An arginine on one strand of the target stood out at the starting interface, where it was hydrogen-bonded by the amino-terminal loop and first helix of a 92-residue minibinder. The target was a nuclear transport factor 2 family protein from Streptomyces hirsutus, or possibly one domain of it. All structures and outcomes below were computed for the modelled interface, not measured.

Target sequence: MFEPLRHGDGRVEPEPAGHAVVHVHLRDDGDAAADRVAHVVGPPHITVDGDEAMAVCHSLMVVHEEGRYVVRRATADHWLLRRTDSGSGWQVVTRTNRILDGRPESPALLTRGVRGEPAGA

Starting binder sequence: NKKYMSQEDSNMIDYFMLNLEDLEKKAKKKGNKSVVKIAKKLIKLLYGILEDGVSSVKRQEVIDLIKELKKLGAKLSKSADSFEDMLKKYAQ

Co-folded model of the target and the binder:
């Protein structure tokens, strides 16, 4: 793996004269579904109050299916963070996710986060 | 024990749910009502875990339903094995 972002399985250009450069595809033990999924996190709204911070954002699960990219899930995410003991970083205290499927509590999670409020019930 | 699921582990749930959706579609086509029922139930439980985290009760329910799918001959073994190992990290 790489660090190389753009190539998947290492296939290279075919060679002339009917020979192809065949790379043995080393089967990693990862789930094949992972190869066709992108998780996209939207820009967060962040509120900091002393040693606590709250962040909310949208996230999307995008799946490649038969030449198309389909959004299979949209989620409202709420994060409560606390400054580490060293003061140089943040650690997650609570992570709350609600699927945006028409339930009113899902977008309400974003509203609460924008107001600096806990995720609630 | 960890209380909050990492993003990597949440992604594993998403991958497993996609595999279960594929299984459900195939089972519907073949008229295998038992597999359809279990796959739907498992998908619903996984949605709950994504939103509310893992509890020991929900973990055991997931494990039991995976075992039932395996007994019914469903091909999930690779996804299911990785997922069962991941759930052990959240032993609350």
């Amino acid at each position: 793996m790489f660090e190389p972002l753009r190539h998947g399985d290492g296939r290279v250009e075919p060679e002339p004269a009917g020979h192809a450069v065949v790379h043995v595809h080393l089967r990693d033990d990862g789930d094949a579904a992972a190869d066709r999924v992108a998780h996209v996190v939207g820009p967060p709204h962040i509120t900091v109050d002393g040693d606590e911070a709250m962040a909310v954002c949208h996230s999307l699960m995008v799946v490649h299916e038969e030449g198309r990219y389909v959004v299979r899930r949209a989620t409202a995410d709420h994060w409560l963070l606390r400054r580490t003991d060293s003061g140089s970083g943040w650690q997650v205290v609570t992570r709350t996710n609600r699927i945006l499927d028409g339930r009113p509590e899902s977008p309400a999670l974003l509203t609460r986060g924008v107001r600096g409020e806990p995720a609630g019930a | 024990n960890k209380k909050y699921m990492s993003q990597e582990d949440s992604n594993m749930i998403d991958y497993f749910m996609l595999n279960l959706e594929d299984l459900e579609k195939k089972a519907k086509k073949k008229g295998n009502k038992s597999v359809v029922k279990i796959a739907k139930k498992l998908i619903k439980l996984l949605y709950g875990i994504l939103e509310d985290g893992v509890s020991s009760v929900k973990r055991q329910e997931v494990i039991d339903l995976i075992k039932e799918l395996k007994k019914l001959g469903a091909k999930l073994s690779k996804s299911a094995d990785s997922f069962e190992d991941m759930l052990k990290k959240y032993a609350q």

That arginine was target Arg95. Binder helix 1 continued past target His39 and Met61 toward Arg72 and Arg73, helix 2 met target Arg98 and Ile99, and helix 4 reached target Asp29 and Asp31. Each mutant was compared with the parent, the best design up to that point.

Placed in the parent, p.Leu18Arg seemed strongly unfavorable to predicted binding. Leu18, in helix 1, had packed against target Ala33, Met61 and Val63, and the mutant could not be placed reliably on the target. A long, positive side chain was probably ill suited to a nonpolar patch near target Arg72.

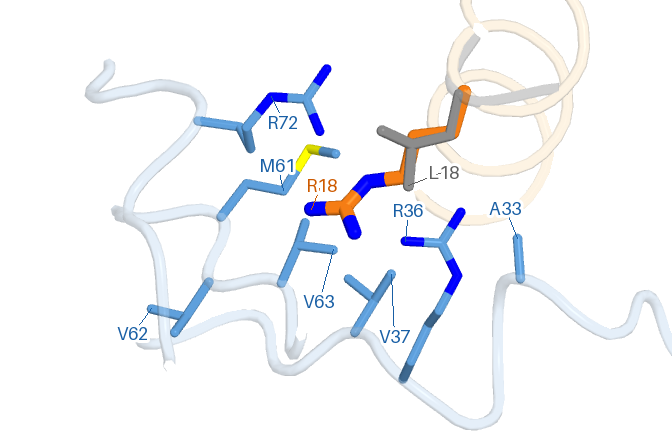
The p.Leu18Arg mutant laid onto the parent's pose near target Ala33, Met61, Val63 and Arg72, with the old side chain gray, the new one orange and target residues blue. Only one of the repeated predictions is pictured each time, with dashes for its possible hydrogen bonds; some don't hold up in repeat predictions, and the text doesn't count them.

The replacement p.Tyr47Lys lowered predicted affinity. Tyr47, in helix 2, had rested on target Ile99, whereas lysine gave no dependable model of the complex. A flexible, charged chain may have been a poor substitute for a flat ring on this hydrophobic residue.

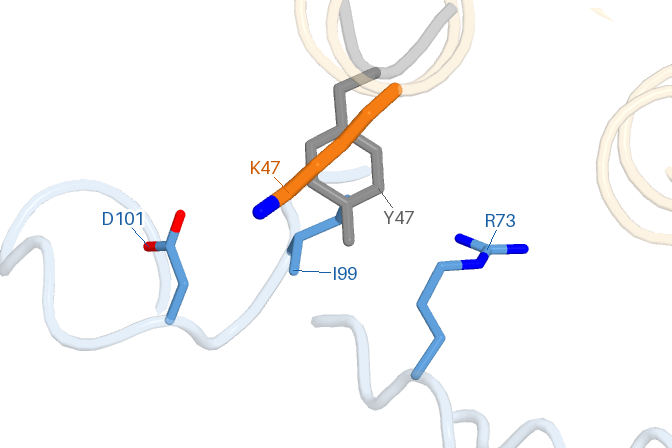
The p.Tyr47Lys replacement with target Arg73, Ile99 and Asp101.

For p.Glu51Pro, the computed effect on binding was unfavorable. Glu51, in helix 2, had lain against target Arg98 and Ile99, formed hydrogen bonds involving the main chain there, and made a salt bridge with target Arg103. The mutant's pose was uncertain. Proline lacks both the charge and a backbone NH, and it may also have distorted the helix.

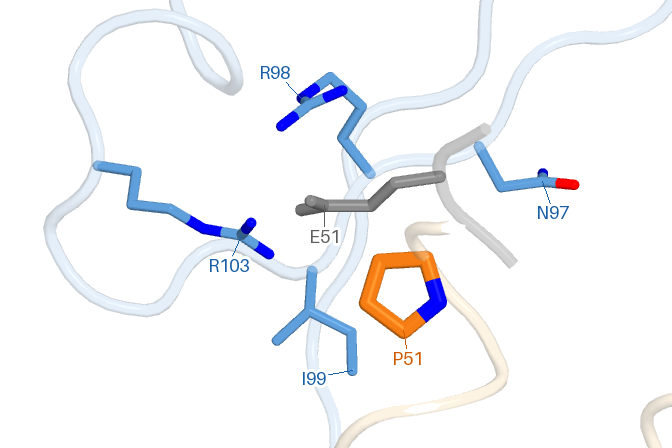
The p.Glu51Pro replacement with target Arg98, Ile99 and Arg103.

The modelled complex suggested that p.Lys78Arg left binding about the same. In helix 4, lysine had touched target Asp29, while arginine formed a salt bridge with target Asp31. Either basic residue apparently suited this acidic loop, and the parent was retained.

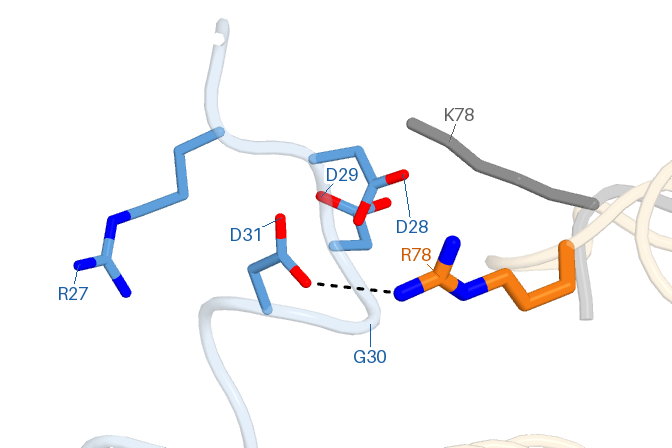
The p.Lys78Arg replacement beside target Asp29 and Asp31.

In the prediction, p.Asp22Ile appeared unfavorable to binding. Asp22, in helix 1, had formed a salt bridge with target Arg36, and no convincing pose emerged with isoleucine. A branched hydrocarbon was plausibly a poor neighbor for that charged group.

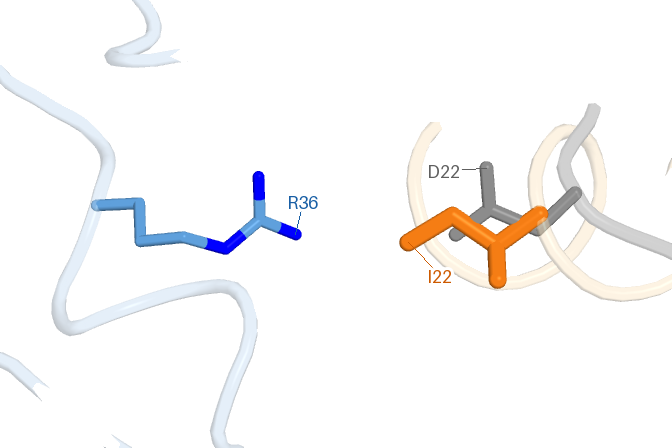
The p.Asp22Ile replacement beside target Arg36.

The replacement p.Tyr4Leu kept predicted affinity roughly unchanged. Tyr4, in the amino-terminal loop, had packed against target Thr94, and leucine extended this to target Val92 and Arg95. Elsewhere, hydrogen bonds from binder Asn11 to target His39, and from binder Asn19 and Ser79 to target Asp31, disappeared. Gains and losses may have cancelled, and the mutant was not kept.

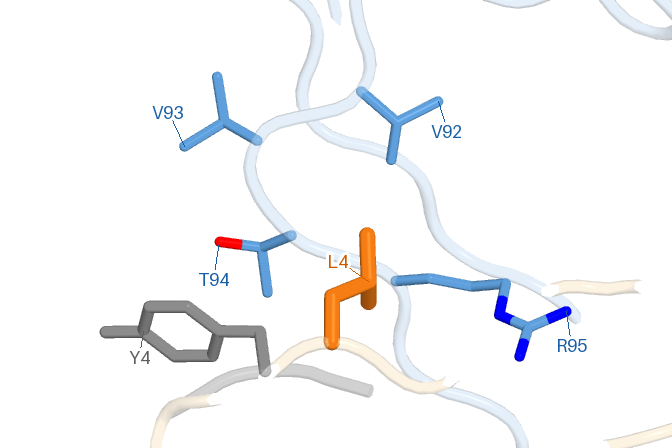
The p.Tyr4Leu replacement with target Val92, Thr94 and Arg95.

The computed effect of p.Glu21Gly was unfavorable for binding. Glu21, in helix 1, had paired with target Arg72, and the mutant lacked a well-defined pose. Glycine removed the salt bridge and, being a poor helix former, may have loosened the helix too.

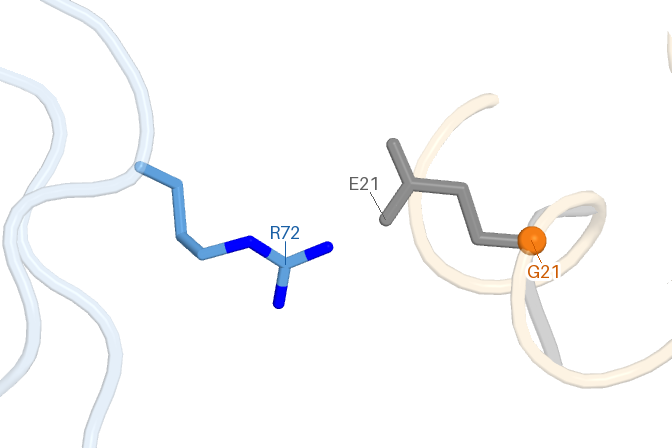
The p.Glu21Gly mutant laid onto the parent's pose beside target Arg72.

Modelling suggested that p.Tyr4His did not appreciably change binding. Histidine leaned on target Arg95 instead of Thr94, the binder shifted, and binder Asn19 and Ser79 again lost their hydrogen bonds to target Asp31. Position 4 thus seemed tolerant, and tyrosine stayed.

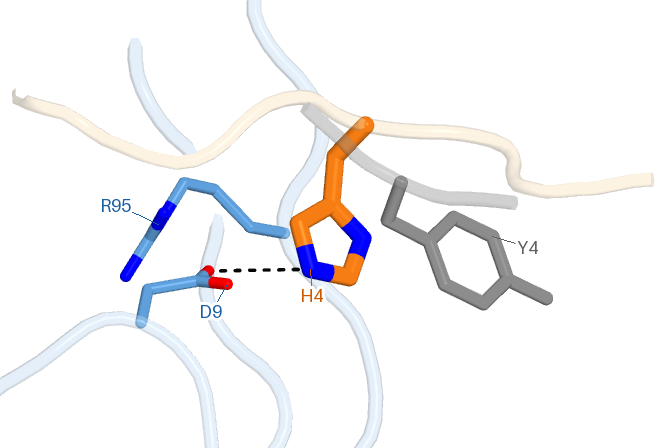
The p.Tyr4His replacement near target Asp9 and Arg95, with the parent laid onto the mutant's pose.

The replacement p.Ser6Met seemed inconsequential for predicted binding. Serine and methionine alike only grazed target Arg95 from the amino-terminal loop, so the longer side chain apparently found little to grip. The parent was unchanged.

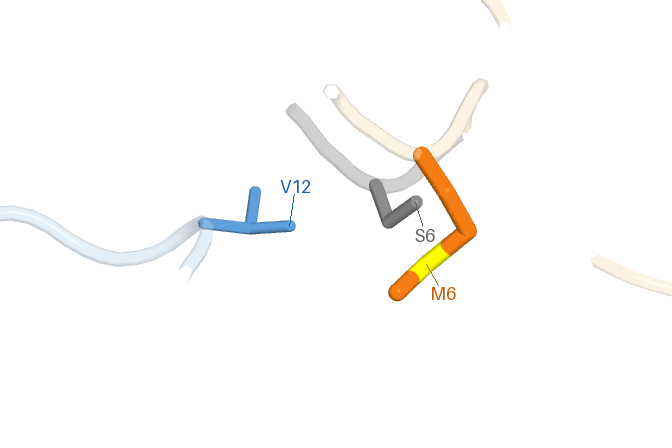
The p.Ser6Met replacement with target Val12.

Introducing p.Asp14Val sharply lowered predicted affinity. Asp14, in helix 1, had hydrogen-bonded to target His39, packed against it and target Met61, and formed a salt bridge with target Arg73. With valine, the binder had no reliable placement. Valine offers nothing to polar partners, and its branching may have fitted badly in the helix.

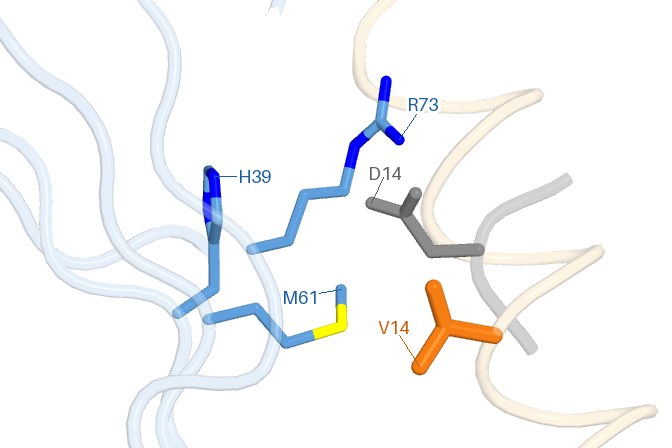
The p.Asp14Val replacement among target His39, Met61 and Arg73.

For p.Asp22Gln, the computed effect on binding was neutral, and aspartate was retained. The salt bridge to target Arg36 vanished, glutamine found no lasting partner, and the binder moved. That bridge therefore looked dispensable, so the earlier result with isoleucine more likely reflected its hydrophobicity or shape than the lost charge.

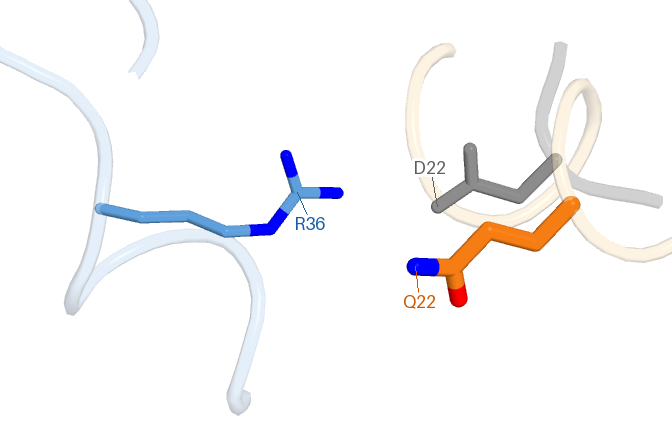
The p.Asp22Gln replacement beside target Arg36.

The modelled complex suggested that p.Leu18Ser tightened binding, and this mutant became the parent. Serine gave up leucine's contacts with target Ala33 and Val63, stayed against target Met61 and hydrogen-bonded to target Arg72. The binder shifted, so that its Met17 lay against target Arg73, its Glu21 formed a salt bridge with that arginine, and its Asp22 paired with target Arg72. Binder Asn11 lost its hydrogen bond to target His39, binder Tyr15 left that histidine, and binder Asn19 lost its bond to target Asp31. A small, neutral side chain may have let helix 1 settle against the arginines, which bulky, positive Arg18 would have hindered.

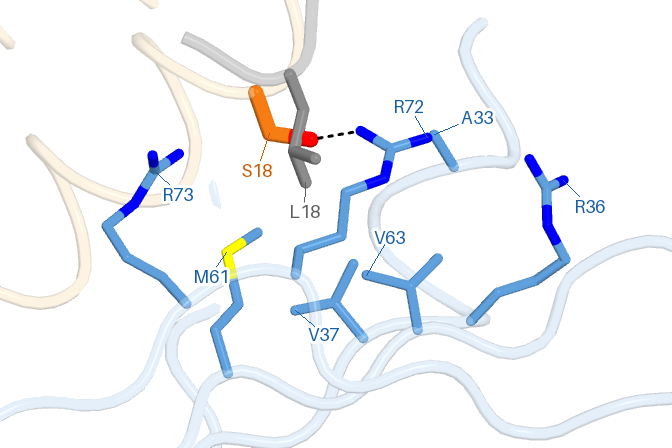
The p.Leu18Ser replacement with target Ala33, Met61, Val63, Arg72 and Arg73.

In the new parent, p.Asn11Ser appeared unfavorable to predicted binding. Both residues packed against target His39 from helix 1, and the mutant even gained a backbone hydrogen bond between binder Ser6 and target Arg95. The contacts did not explain the decline.

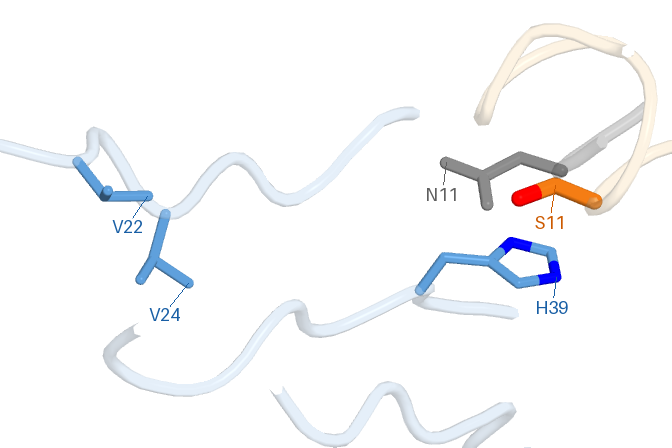
The p.Asn11Ser replacement with target Val22, Val24 and His39.

The replacement p.Ser10Ala reduced predicted affinity. Ser10, in helix 1, had hydrogen-bonded to target Arg95, which alanine scarcely reached. The hydroxyl probably mattered more than the contacts gained elsewhere, between the binder's Ser6 backbone and target Arg95 and between binder Lys78 and target Asp28.

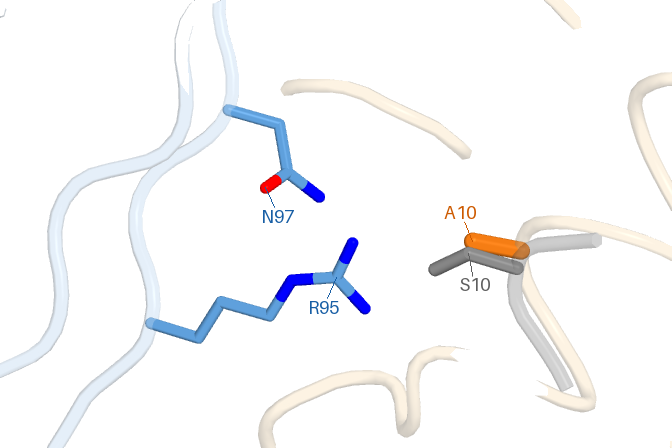
The p.Ser10Ala replacement with target Arg95 and Asn97.

The computed effect of p.Ser18Asp on binding was strongly unfavorable. Serine had touched target Met61 and hydrogen-bonded to target Arg72, but aspartate gave no trustworthy pose. Although the nearby arginines might have welcomed an acid, burying a charge against methionine was probably costly. Both charged residues tried at position 18 had now fared far worse than their uncharged parents.

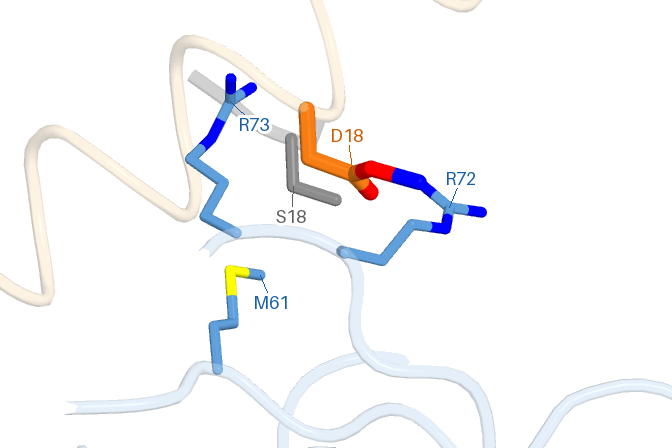
The p.Ser18Asp replacement among target Met61, Arg72 and Arg73.

Modelling suggested that p.Asp14Ser tightened binding, and it was carried forward alongside Ser18. Aspartate had hydrogen-bonded to target His39, touched target Met61 and formed a salt bridge with target Arg73. Serine instead hydrogen-bonded to Arg73 through side chain and backbone, while binder Tyr15 gained a hydrogen bond to target Asp31. Taken with the valine result in the earlier parent, this implied that position 14 favored a small polar group but did not need a charge.

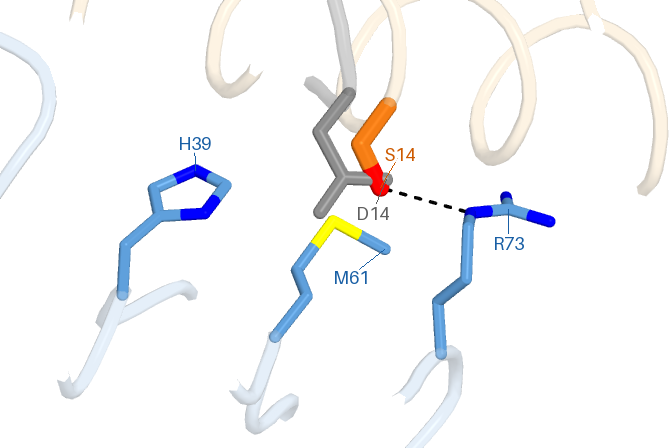
The p.Asp14Ser replacement among target His39, Met61 and Arg73.

Placed in that parent, p.Leu50Tyr seemed favorable to predicted binding and was kept. Leu50, in helix 2, had packed against target Ile99. Tyrosine preserved this contact, added packing and a hydrogen bond with target Thr75, and made a backbone hydrogen bond with target Asn97. Its longer, hydroxyl-tipped ring apparently suited a strand surface that mixed nonpolar and polar groups.

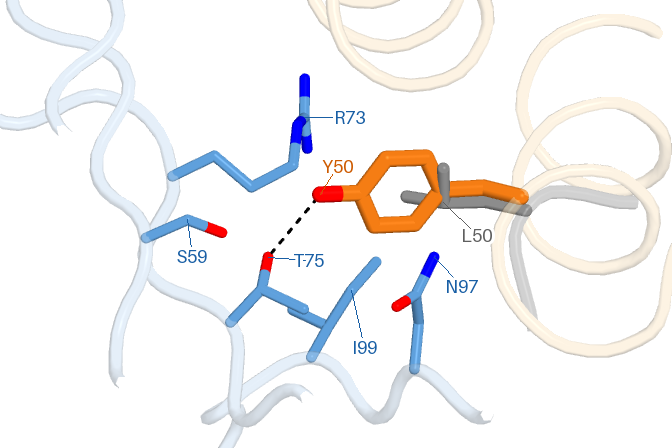
The p.Leu50Tyr replacement with target Thr75, Asn97 and Ile99.

The best design overall was p.Asp14Ser/p.Leu18Ser/p.Leu50Tyr. It was predicted to bind far better than the starting design, with a confidently modelled interface.

Final binder sequence: NKKYMSQEDSNMISYFMSNLEDLEKKAKKKGNKSVVKIAKKLIKLLYGIYEDGVSSVKRQEVIDLIKELKKLGAKLSKSADSFEDMLKKYAQ

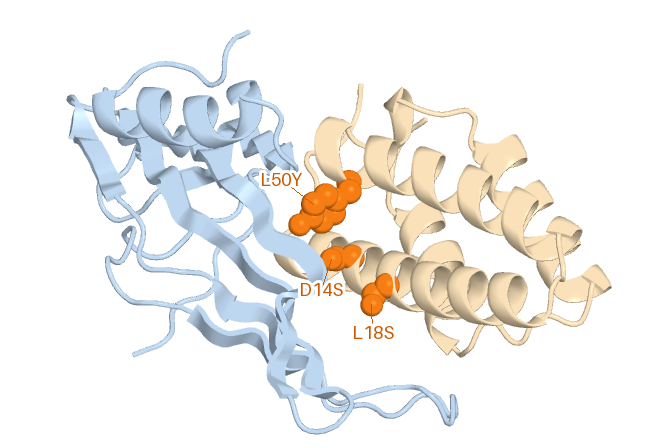
The whole final complex, with the target pale blue, the binder pale orange and the side chains that differ from the start as orange spheres.

Overall, the predictions favored a binder that met the target's arginines with suitably sized polar groups. In helix 1, this meant serine at binder positions 14 and 18, facing target Arg73 and Arg72, an acid at position 21, a hydroxyl at position 10 for target Arg95, and asparagine over serine at position 11. In helix 2, they favored tyrosines at positions 47 and 50 against target Ile99, the latter also reaching target Thr75, and glutamate at position 51 by target Arg98 and Arg103. Binder positions 4, 6 and 78 tolerated the replacements tried, as did position 22 with glutamine in the starting pose. The predictions argued against either charge at position 18, branched hydrophobic residues at 14 and 22, lysine at 47, and glycine or proline at the helical contact positions 21 and 51, respectively.